Designing a minibinder against a ribonuclease P protein

The target is the ribonuclease P protein component from Chloroflexota: MRRAQRLRHRQEFAAVYRRGRPYRSDLLALRALRTGHEPSRFGFAVRQALGNAVVRNRVKRRLREAVRSLPVAAGWDLVLNARAGAVEAEYHQLRAEVSKLMARAGVLEDGKGTAG

The starting design is a 72-residue minibinder: NERLRRLIDEFEDLYYEAIAIALEKAPDDDRDVDEDDLEGFFDEVRNNEELSFYYRRLRRLSREIAAAERAL

The two are predicted to dock like this:
């Protein structure tokens, strides 16, 4: 994922957690904040209780890949939070849940997320 | 299993509220946030009184979740 597409500053993360709209599934949670920034930006969070650093980094890498595979519209700051089920999920399950959450949040470009 | 799900949802909501406060209270600097260590901001402000309510509630919810898991 490109550097310009990453949430980087503490105030950016704080804004998403405070003002972002929440969406939840069995495996994941999404907080979405409309910002107007040309590239959308992403953060990925996996609580320490869900696994060691190896486990958590694997989940984050898979979530980054799922996001890269989707036509996310510009103008959003997004944080994906893994829930316990995400640790054991297959990649296709994770991608499907990311797609569904982002579609519900209205952050996918029309017609492209469903063509997959 | 419905009670366990509600407890986990409540814990997560409270946890991310605490994260937002910790991020706002941490000393300001220009360094990039390490997204692999967001919980590090909890440690930087662990003794903050505004957050003490969150920490006590999170501990209680964690115990309730563990108890609910054992009952399954």
């Amino acid at each position: 994922m490109r550097r310009a597409q990453r949430l980087r500053h503490r105030q950016e993360f704080a804004a998403v957690y405070r003002r972002g709209r929440p969406y939840r599934s069995d495996l994941l949670a999404l907080r979405a904040l409309r910002t107007g920034h040309e590239p959308s930006r992403f953060g990925f969070a996996v609580r320490q209780a869900l696994g060691n650093a190896v486990v958590r980094n694997r989940v984050k890498r898979r979530l980054r890949e799922a996001v890269r595979s989707l036509p996310v519209a510009a103008g959003w700051d997004l944080v994906l939070n893994a829930r316990a089920g995400a640790v054991e999920a297959e990649y296709h399950q994770l991608r499907a849940e990311v797609s569904k959450l982002m579609a519900r949040a209205g952050v996918l470009e029309d017609g492209k997320g469903t063509a997959g | 299993n419905e009670r366990l799900r509600r407890l986990i949802d409540e814990f997560e909501d409270l946890y991310y509220e605490a994260i937002a406060i910790a991020l706002e209270k941490a000393p300001d600097d220009d360094r990039d946030v390490d997204e692999d260590d967001l919980e590090g901001f909890f440690d930087e402000v662990r003794n903050n009184e505004e957050l003490s309510f969150y920490y006590r509630r999170l501990r209680r919810l964690s115990r309730e979740i563990a108890a609910a898991e054992r009952a399954l």

The target site is rich in arginine, with an exposed patch of F13, A14 and Y17 on one helix. The binder meets it with its first helix, a long acidic loop and the start of its second helix. All structures and binding outcomes here are computed, not measured. Every replacement is in the binder, and each candidate is compared with the working design, the best so far.

1. D32Y leaves predicted binding about the same. In the binder's loop, aspartate forms a salt bridge with target R8. Tyrosine gives that up but lies against target R8 and H9, while binder E35 gains a salt bridge to target R6 and the L23 backbone a hydrogen bond to target R10. These changes may offset one another, and D32 stays.

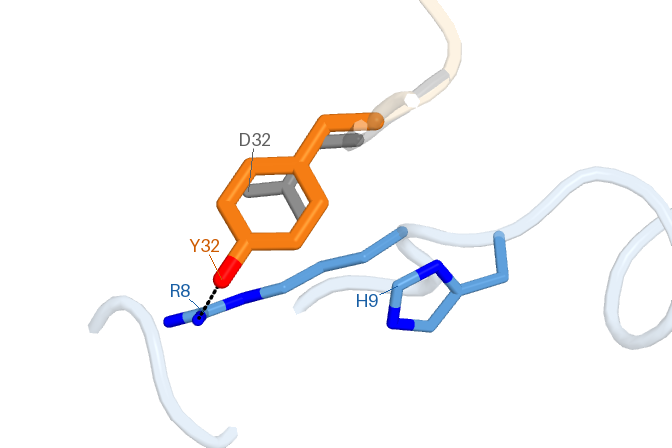
D32Y beside target R8 and H9, with the old side chain in gray, the new one in orange and target residues in blue. The close-ups each come from a single predicted structure, whose polar contacts are dashed; only those that persist from model to model count as bonds in the text.

2. E12Q+D13E+D29W is predicted to bind far more weakly. The original acids form salt bridges: E12 with target R24 and R83, D13 with target R24, and D29 with target R10. The candidate has no reliable bound structure to inspect. Removing negative charge opposite so many arginines is a plausible cause, though no single replacement can be blamed.

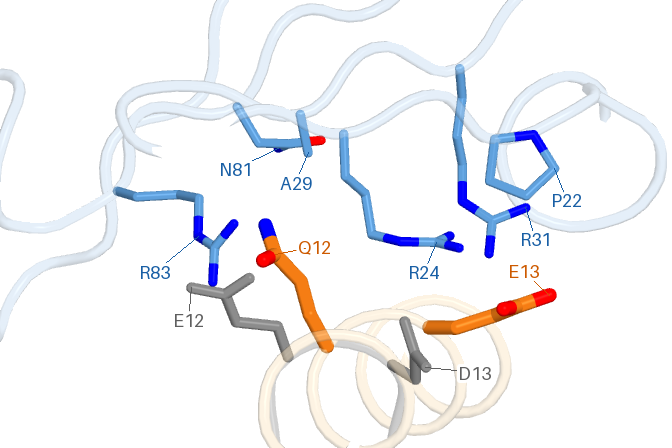
E12Q and D13E, shown with target R24, R31, N81 and R83.

3. With F11E+A20W+L23W, the modelled interface deteriorates. E11 gains a salt bridge to target R47, and both first-helix tryptophans touch the target around Y17. However, position 23 no longer touches target A14, binder I19 loses target Y17, and binder E35 loses its salt bridge to target R64. The bulky rings may crowd the patch and displace their neighbours.

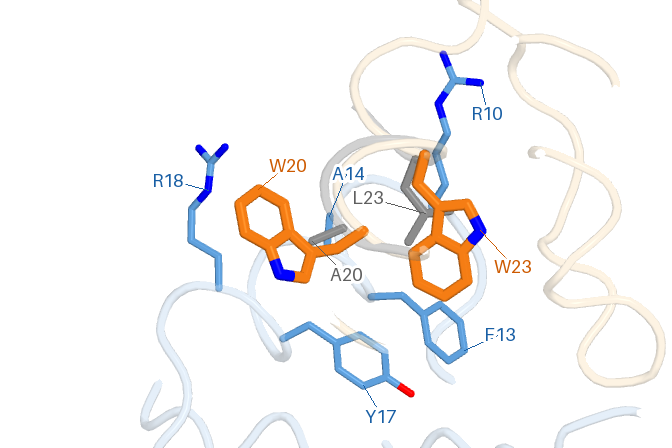
L23W and A20W near target R10, F13, A14, Y17 and R18.

4. L23Q alone is predicted to diminish binding sharply, and the binder can no longer be placed with confidence. Leucine nestles among target R10, F13, A14 and Y17. Glutamine is similar in size but ends in a polar amide, which is costly to bury without hydrogen-bond partners. This suggests that the pocket needs a hydrophobic occupant.

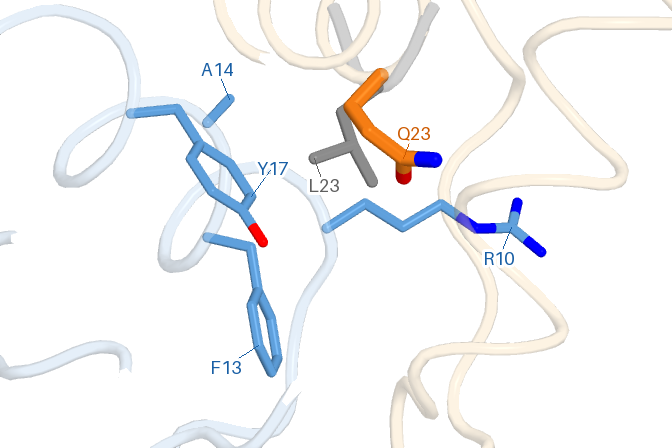
L23Q with target R10, F13, A14 and Y17.

5. For L23D+E24W+L38V, the predicted effect is strongly negative, with no dependable docking arrangement. Aspartate puts a charge at the pocket position, and tryptophan removes the acid that pairs with target R18. L38 only grazes target Y17 and A45 to begin with. Given the glutamine result, L23D is the leading suspect, but the others may contribute.

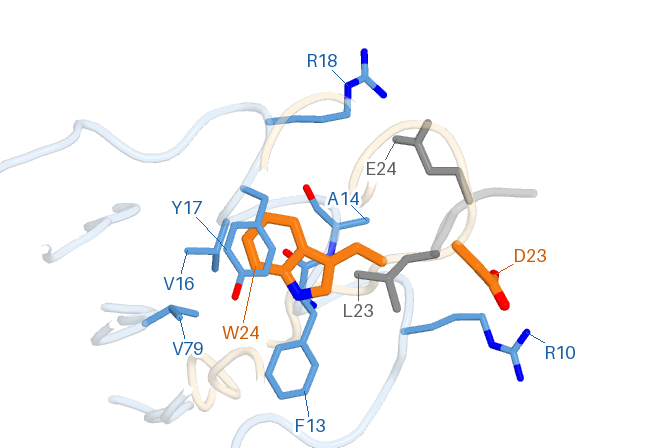
E24W and L23D, laid onto the earlier design's pose, with target R10, F13, A14, Y17 and R18.

6. D32V+D36Q+E39Q is predicted to bind much more weakly. V32 still touches target R8 without the salt bridge, and Q36 only brushes target K60, the former partner of D36. Q39 settles against target Q48 and binder E12 gains a salt bridge to target R47, but these gains probably cannot repay stripping three acids from a binder facing a basic surface.

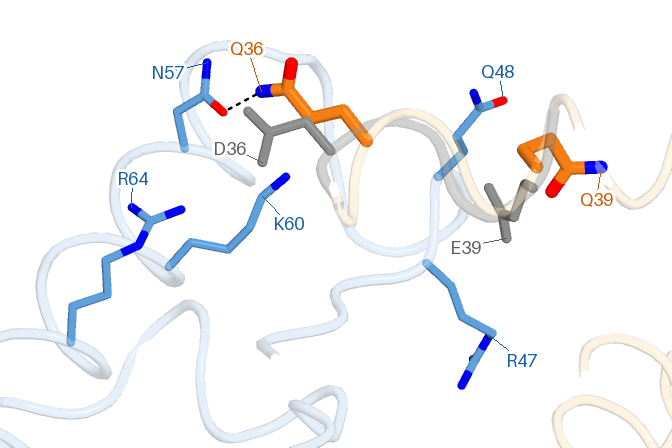
D36Q and E39Q near target R47, Q48, N57, K60 and R64.

7. D32N makes no real difference to predicted binding. Asparagine keeps the shape of aspartate without its charge and makes only faint contact with target R8, while the binder's L23 backbone again bonds to target R10. As with tyrosine, the salt bridge to R8 looks dispensable. The starting sequence remains the working design.

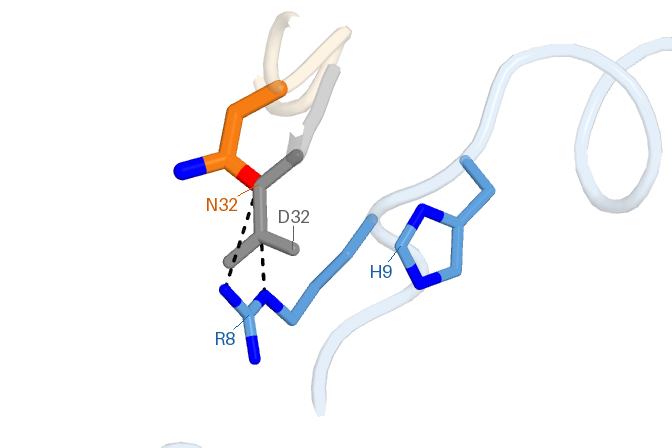
D32N beside target R8 and H9.

8. D32E is predicted to boost binding. Glutamate is one carbon longer than aspartate, and it keeps the salt bridge to target R8 while also reaching target R3. The L23 backbone bond to target R10 appears too, but it did so with tyrosine and asparagine for no net gain, so the longer reach of the charge is the likelier explanation. E32 enters the working design.

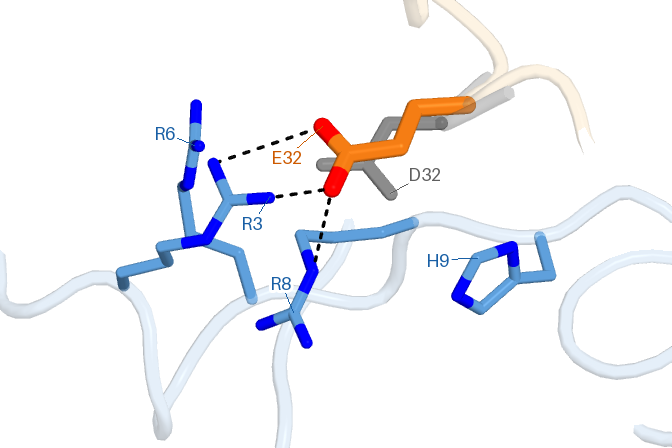
D32E with target R3, R6, R8 and H9.

9. With D9G+Y15M+E32P, the modelled interface deteriorates badly. Glycine forfeits the salt bridges to target R24 and R83, methionine hardly reaches target R47, where tyrosine rested, and proline gives up the pairing with target R3 and R8. The binder's L23 and A26 backbones also lose their bonds to target R10. Beyond the lost charges, glycine may loosen the helix and proline may reshape the loop.

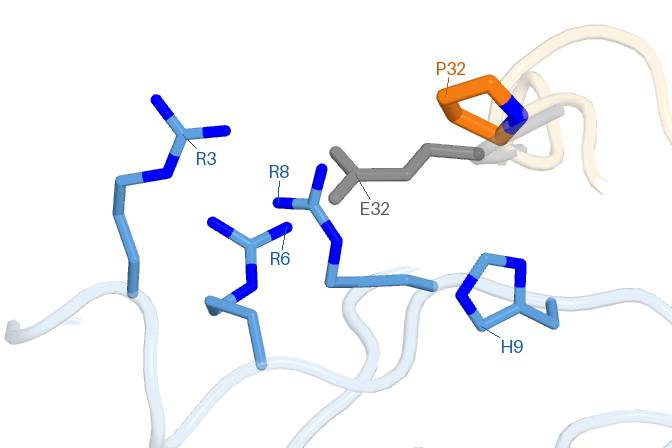
E32P with target R3, R6, R8 and H9.

10. L23M+F41Y is predicted to bind more tightly. Methionine keeps leucine's contacts with target R10, F13 and A14, and Y41, in the second helix, lies against R10 as phenylalanine did. Elsewhere, binder F11 gains contact with target R47, while L38 and E39 lose their holds on target Y17 and Q48. Flexible, hydrophobic methionine may fit the pocket better, but the contacts do not settle the cause. Both replacements carry forward.

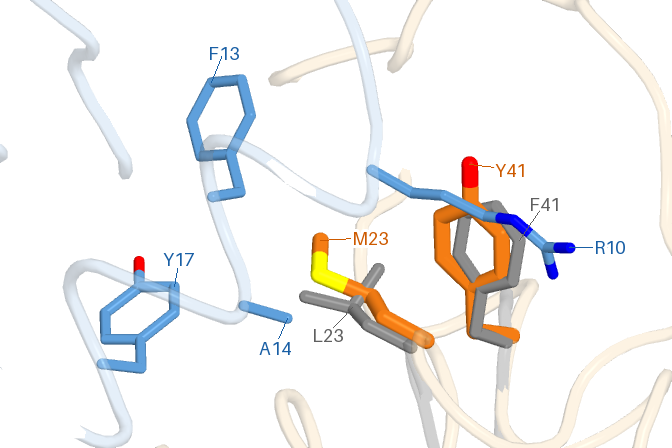
L23M and F41Y with target R10, F13, A14 and Y17.

11. With Y15W+Y16N+I21T, the modelled interface improves. In the first helix, W15 offers target R47 a broader ring, the smaller N16 keeps target Y17 but loses N81, and T21 turns a marginal contact with target R18 into a hydrogen bond. Binder E35 and E39 gain hydrogen bonds to target K60 and Q48, though D36 loses its bond to Q48. The credit cannot be divided, and all three join the working design.

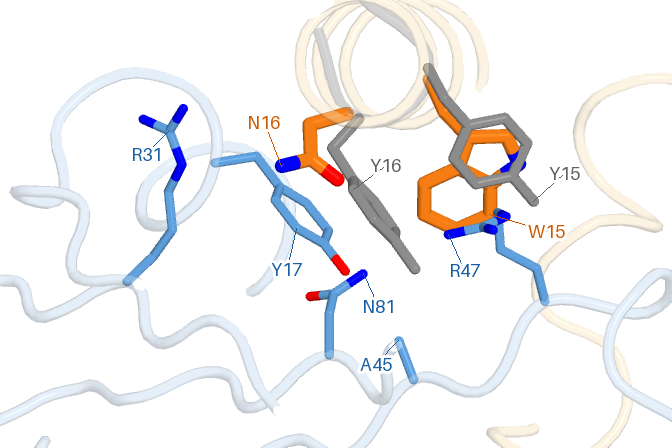
Y16N and Y15W near target Y17, R31, A45, R47 and N81.

12. The predicted effect of R31E+E35D is heavily negative. In the loop, position 31 goes from no steady contact to skimming target R8, H9 and R10. D35 keeps the salt bridge to target R64 and adds one to R6, but loses contact with target F13 and the hydrogen bonds to the F44 backbone and K60. Charge alone may be insufficient here without glutamate's length, although R31E could share the blame.

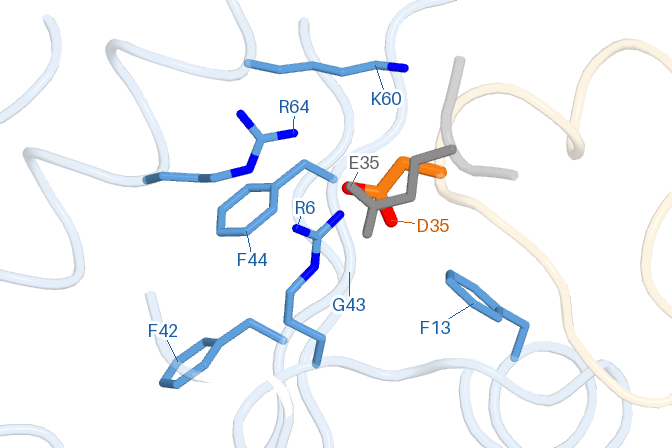
E35D with target R6, F13, F44, K60 and R64.

13. I8S+E12I+D29I is predicted to diminish binding. S8 gains a hydrogen bond to target R83, I12 rests against target N81 and R83, and I29 against target R10. Yet position 12 loses its salt bridge to R83, and binder D9 its bridge to target R24. The added contacts appear to be a poor trade for those charge pairs.

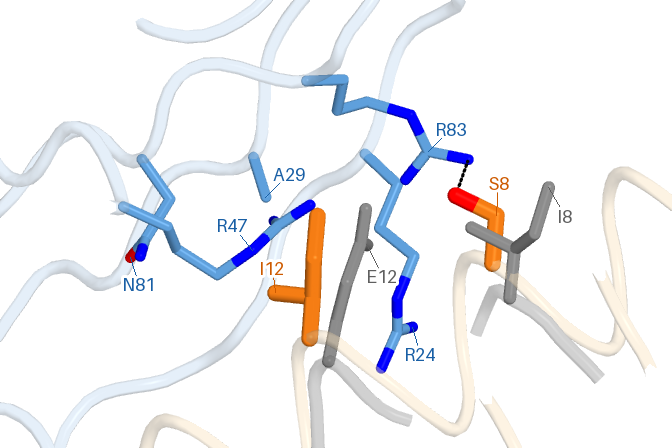
E12I and I8S near target R24, R47, N81 and R83.

14. E10R+M23L is predicted to bind more weakly. Binder position 10 makes no steady target contact with either side chain, and leucine touches target R10, F13 and A14 just as methionine does. Direct contacts therefore explain little. The result fits a preference for methionine, but swapping an acid for a base could also weaken long-range attraction to the target.

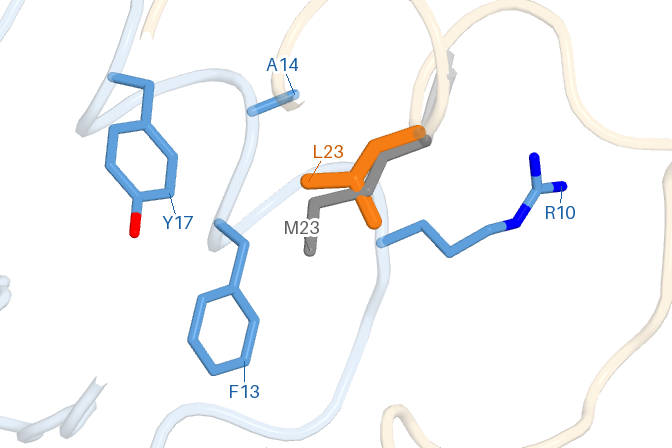
M23L with target R10, F13, A14 and Y17.

15. D36Y+E39W is predicted to diminish binding severely, leaving no trustworthy model of the complex. In the working design, D36 pairs with target K60, while E39 lies against target R47 and Q48 and bonds to the Q48 backbone. Large aromatics remove the charge and may not fit. Exchanging these same acids for glutamine, alongside D32V, also fared badly.

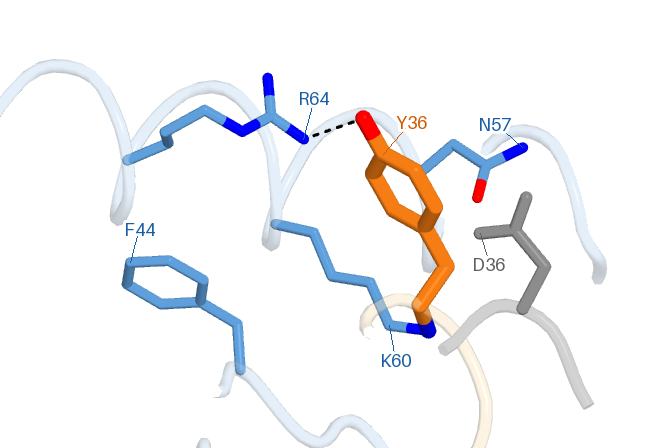
D36Y near target F44, N57, K60 and R64.

16. For E12H+E32F, the predicted effect is negative. H12 still touches target R83, and F32 lies against target R8 and H9, but the salt bridges to target R83, R3 and R8 are gone. Binder N16 gains a hydrogen bond to target N81, which seems too little to compensate. Rings can preserve contact with arginine without matching an acid's attraction.

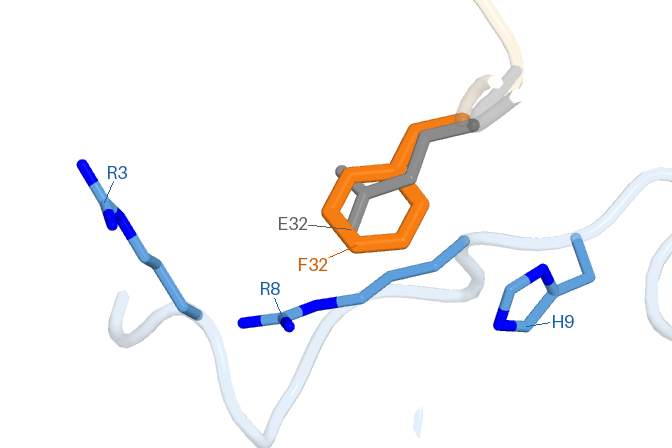
E32F beside target R3, R8 and H9.

17. With D37E+L38V+Y55R, the modelled interface deteriorates greatly. E37 loses aspartate's faint contact with target Q48, and V38 shifts from target A45 to F13 and Y17. Binder V33 loses its side-chain contact with target R8, and E35 its bond to target K60. Position 55, in the third helix, has no steady target contact either way, so any harm from arginine may come through the fold or net charge.

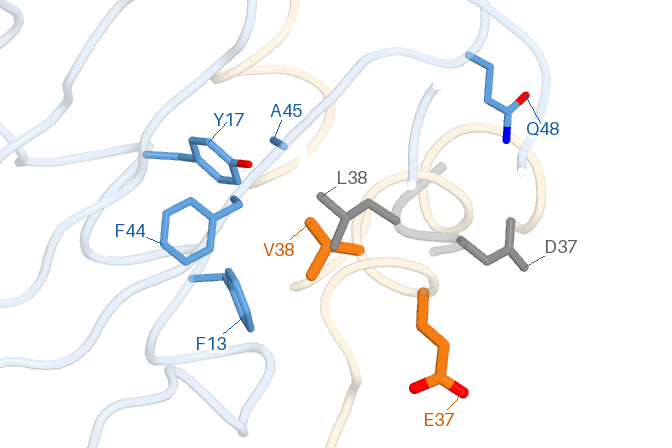
L38V and D37E near target F13, Y17, F44, A45 and Q48.

The best design overall is candidate 11, which carries Y15W+Y16N+I21T+L23M+D32E+F41Y. It has a confidently modelled interface and is predicted to bind far more tightly than the start: NERLRRLIDEFEDLWNEAIATAMEKAPDDDREVDEDDLEGYFDEVRNNEELSFYYRRLRRLSREIAAAERAL

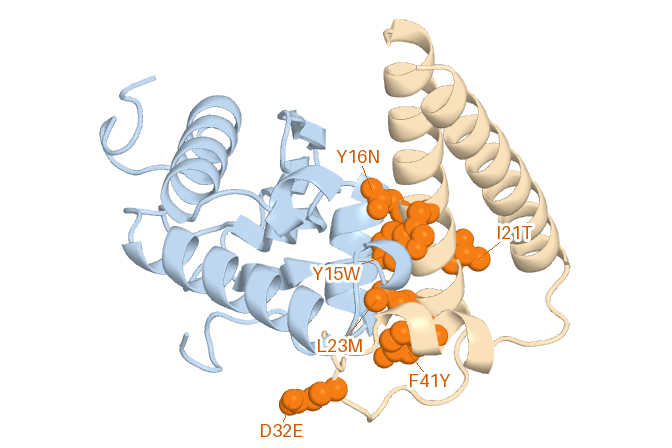
The final complex, with the target in pale blue, the binder in pale orange and the side chains that differ from the start as orange spheres.

For this target, the predictions favor a hydrophobic anchor surrounded by well-placed acids. Binder position 23 supplies the anchor against target R10, F13 and A14, with methionine in the best design. Glutamate is preferred at binder position 32, where it spans target R3 and R8, and probably at 35, where it reaches the target's F44 backbone and R64. Binder D9, E12 and D13 face target R24, R31 and R83, while E24 pairs with target R18, D36 with target K60, and E39 meets target R47 and Q48.

Binder V33 and A26 hold the loop to target R8 and R10 through backbone hydrogen bonds. The predictions also favor binder W15 against target R47, N16 against target Y17, T21 bonded to target R18 and Y41 against target R10, although each arrived with other replacements.

The clearest thing to avoid is a polar side chain at binder position 23. Combined replacements also argue against tryptophans at 20 and 23, a shorter acid at 35, valine at 38, glycine at 9, proline at 32, and neutralizing several interface acids at once.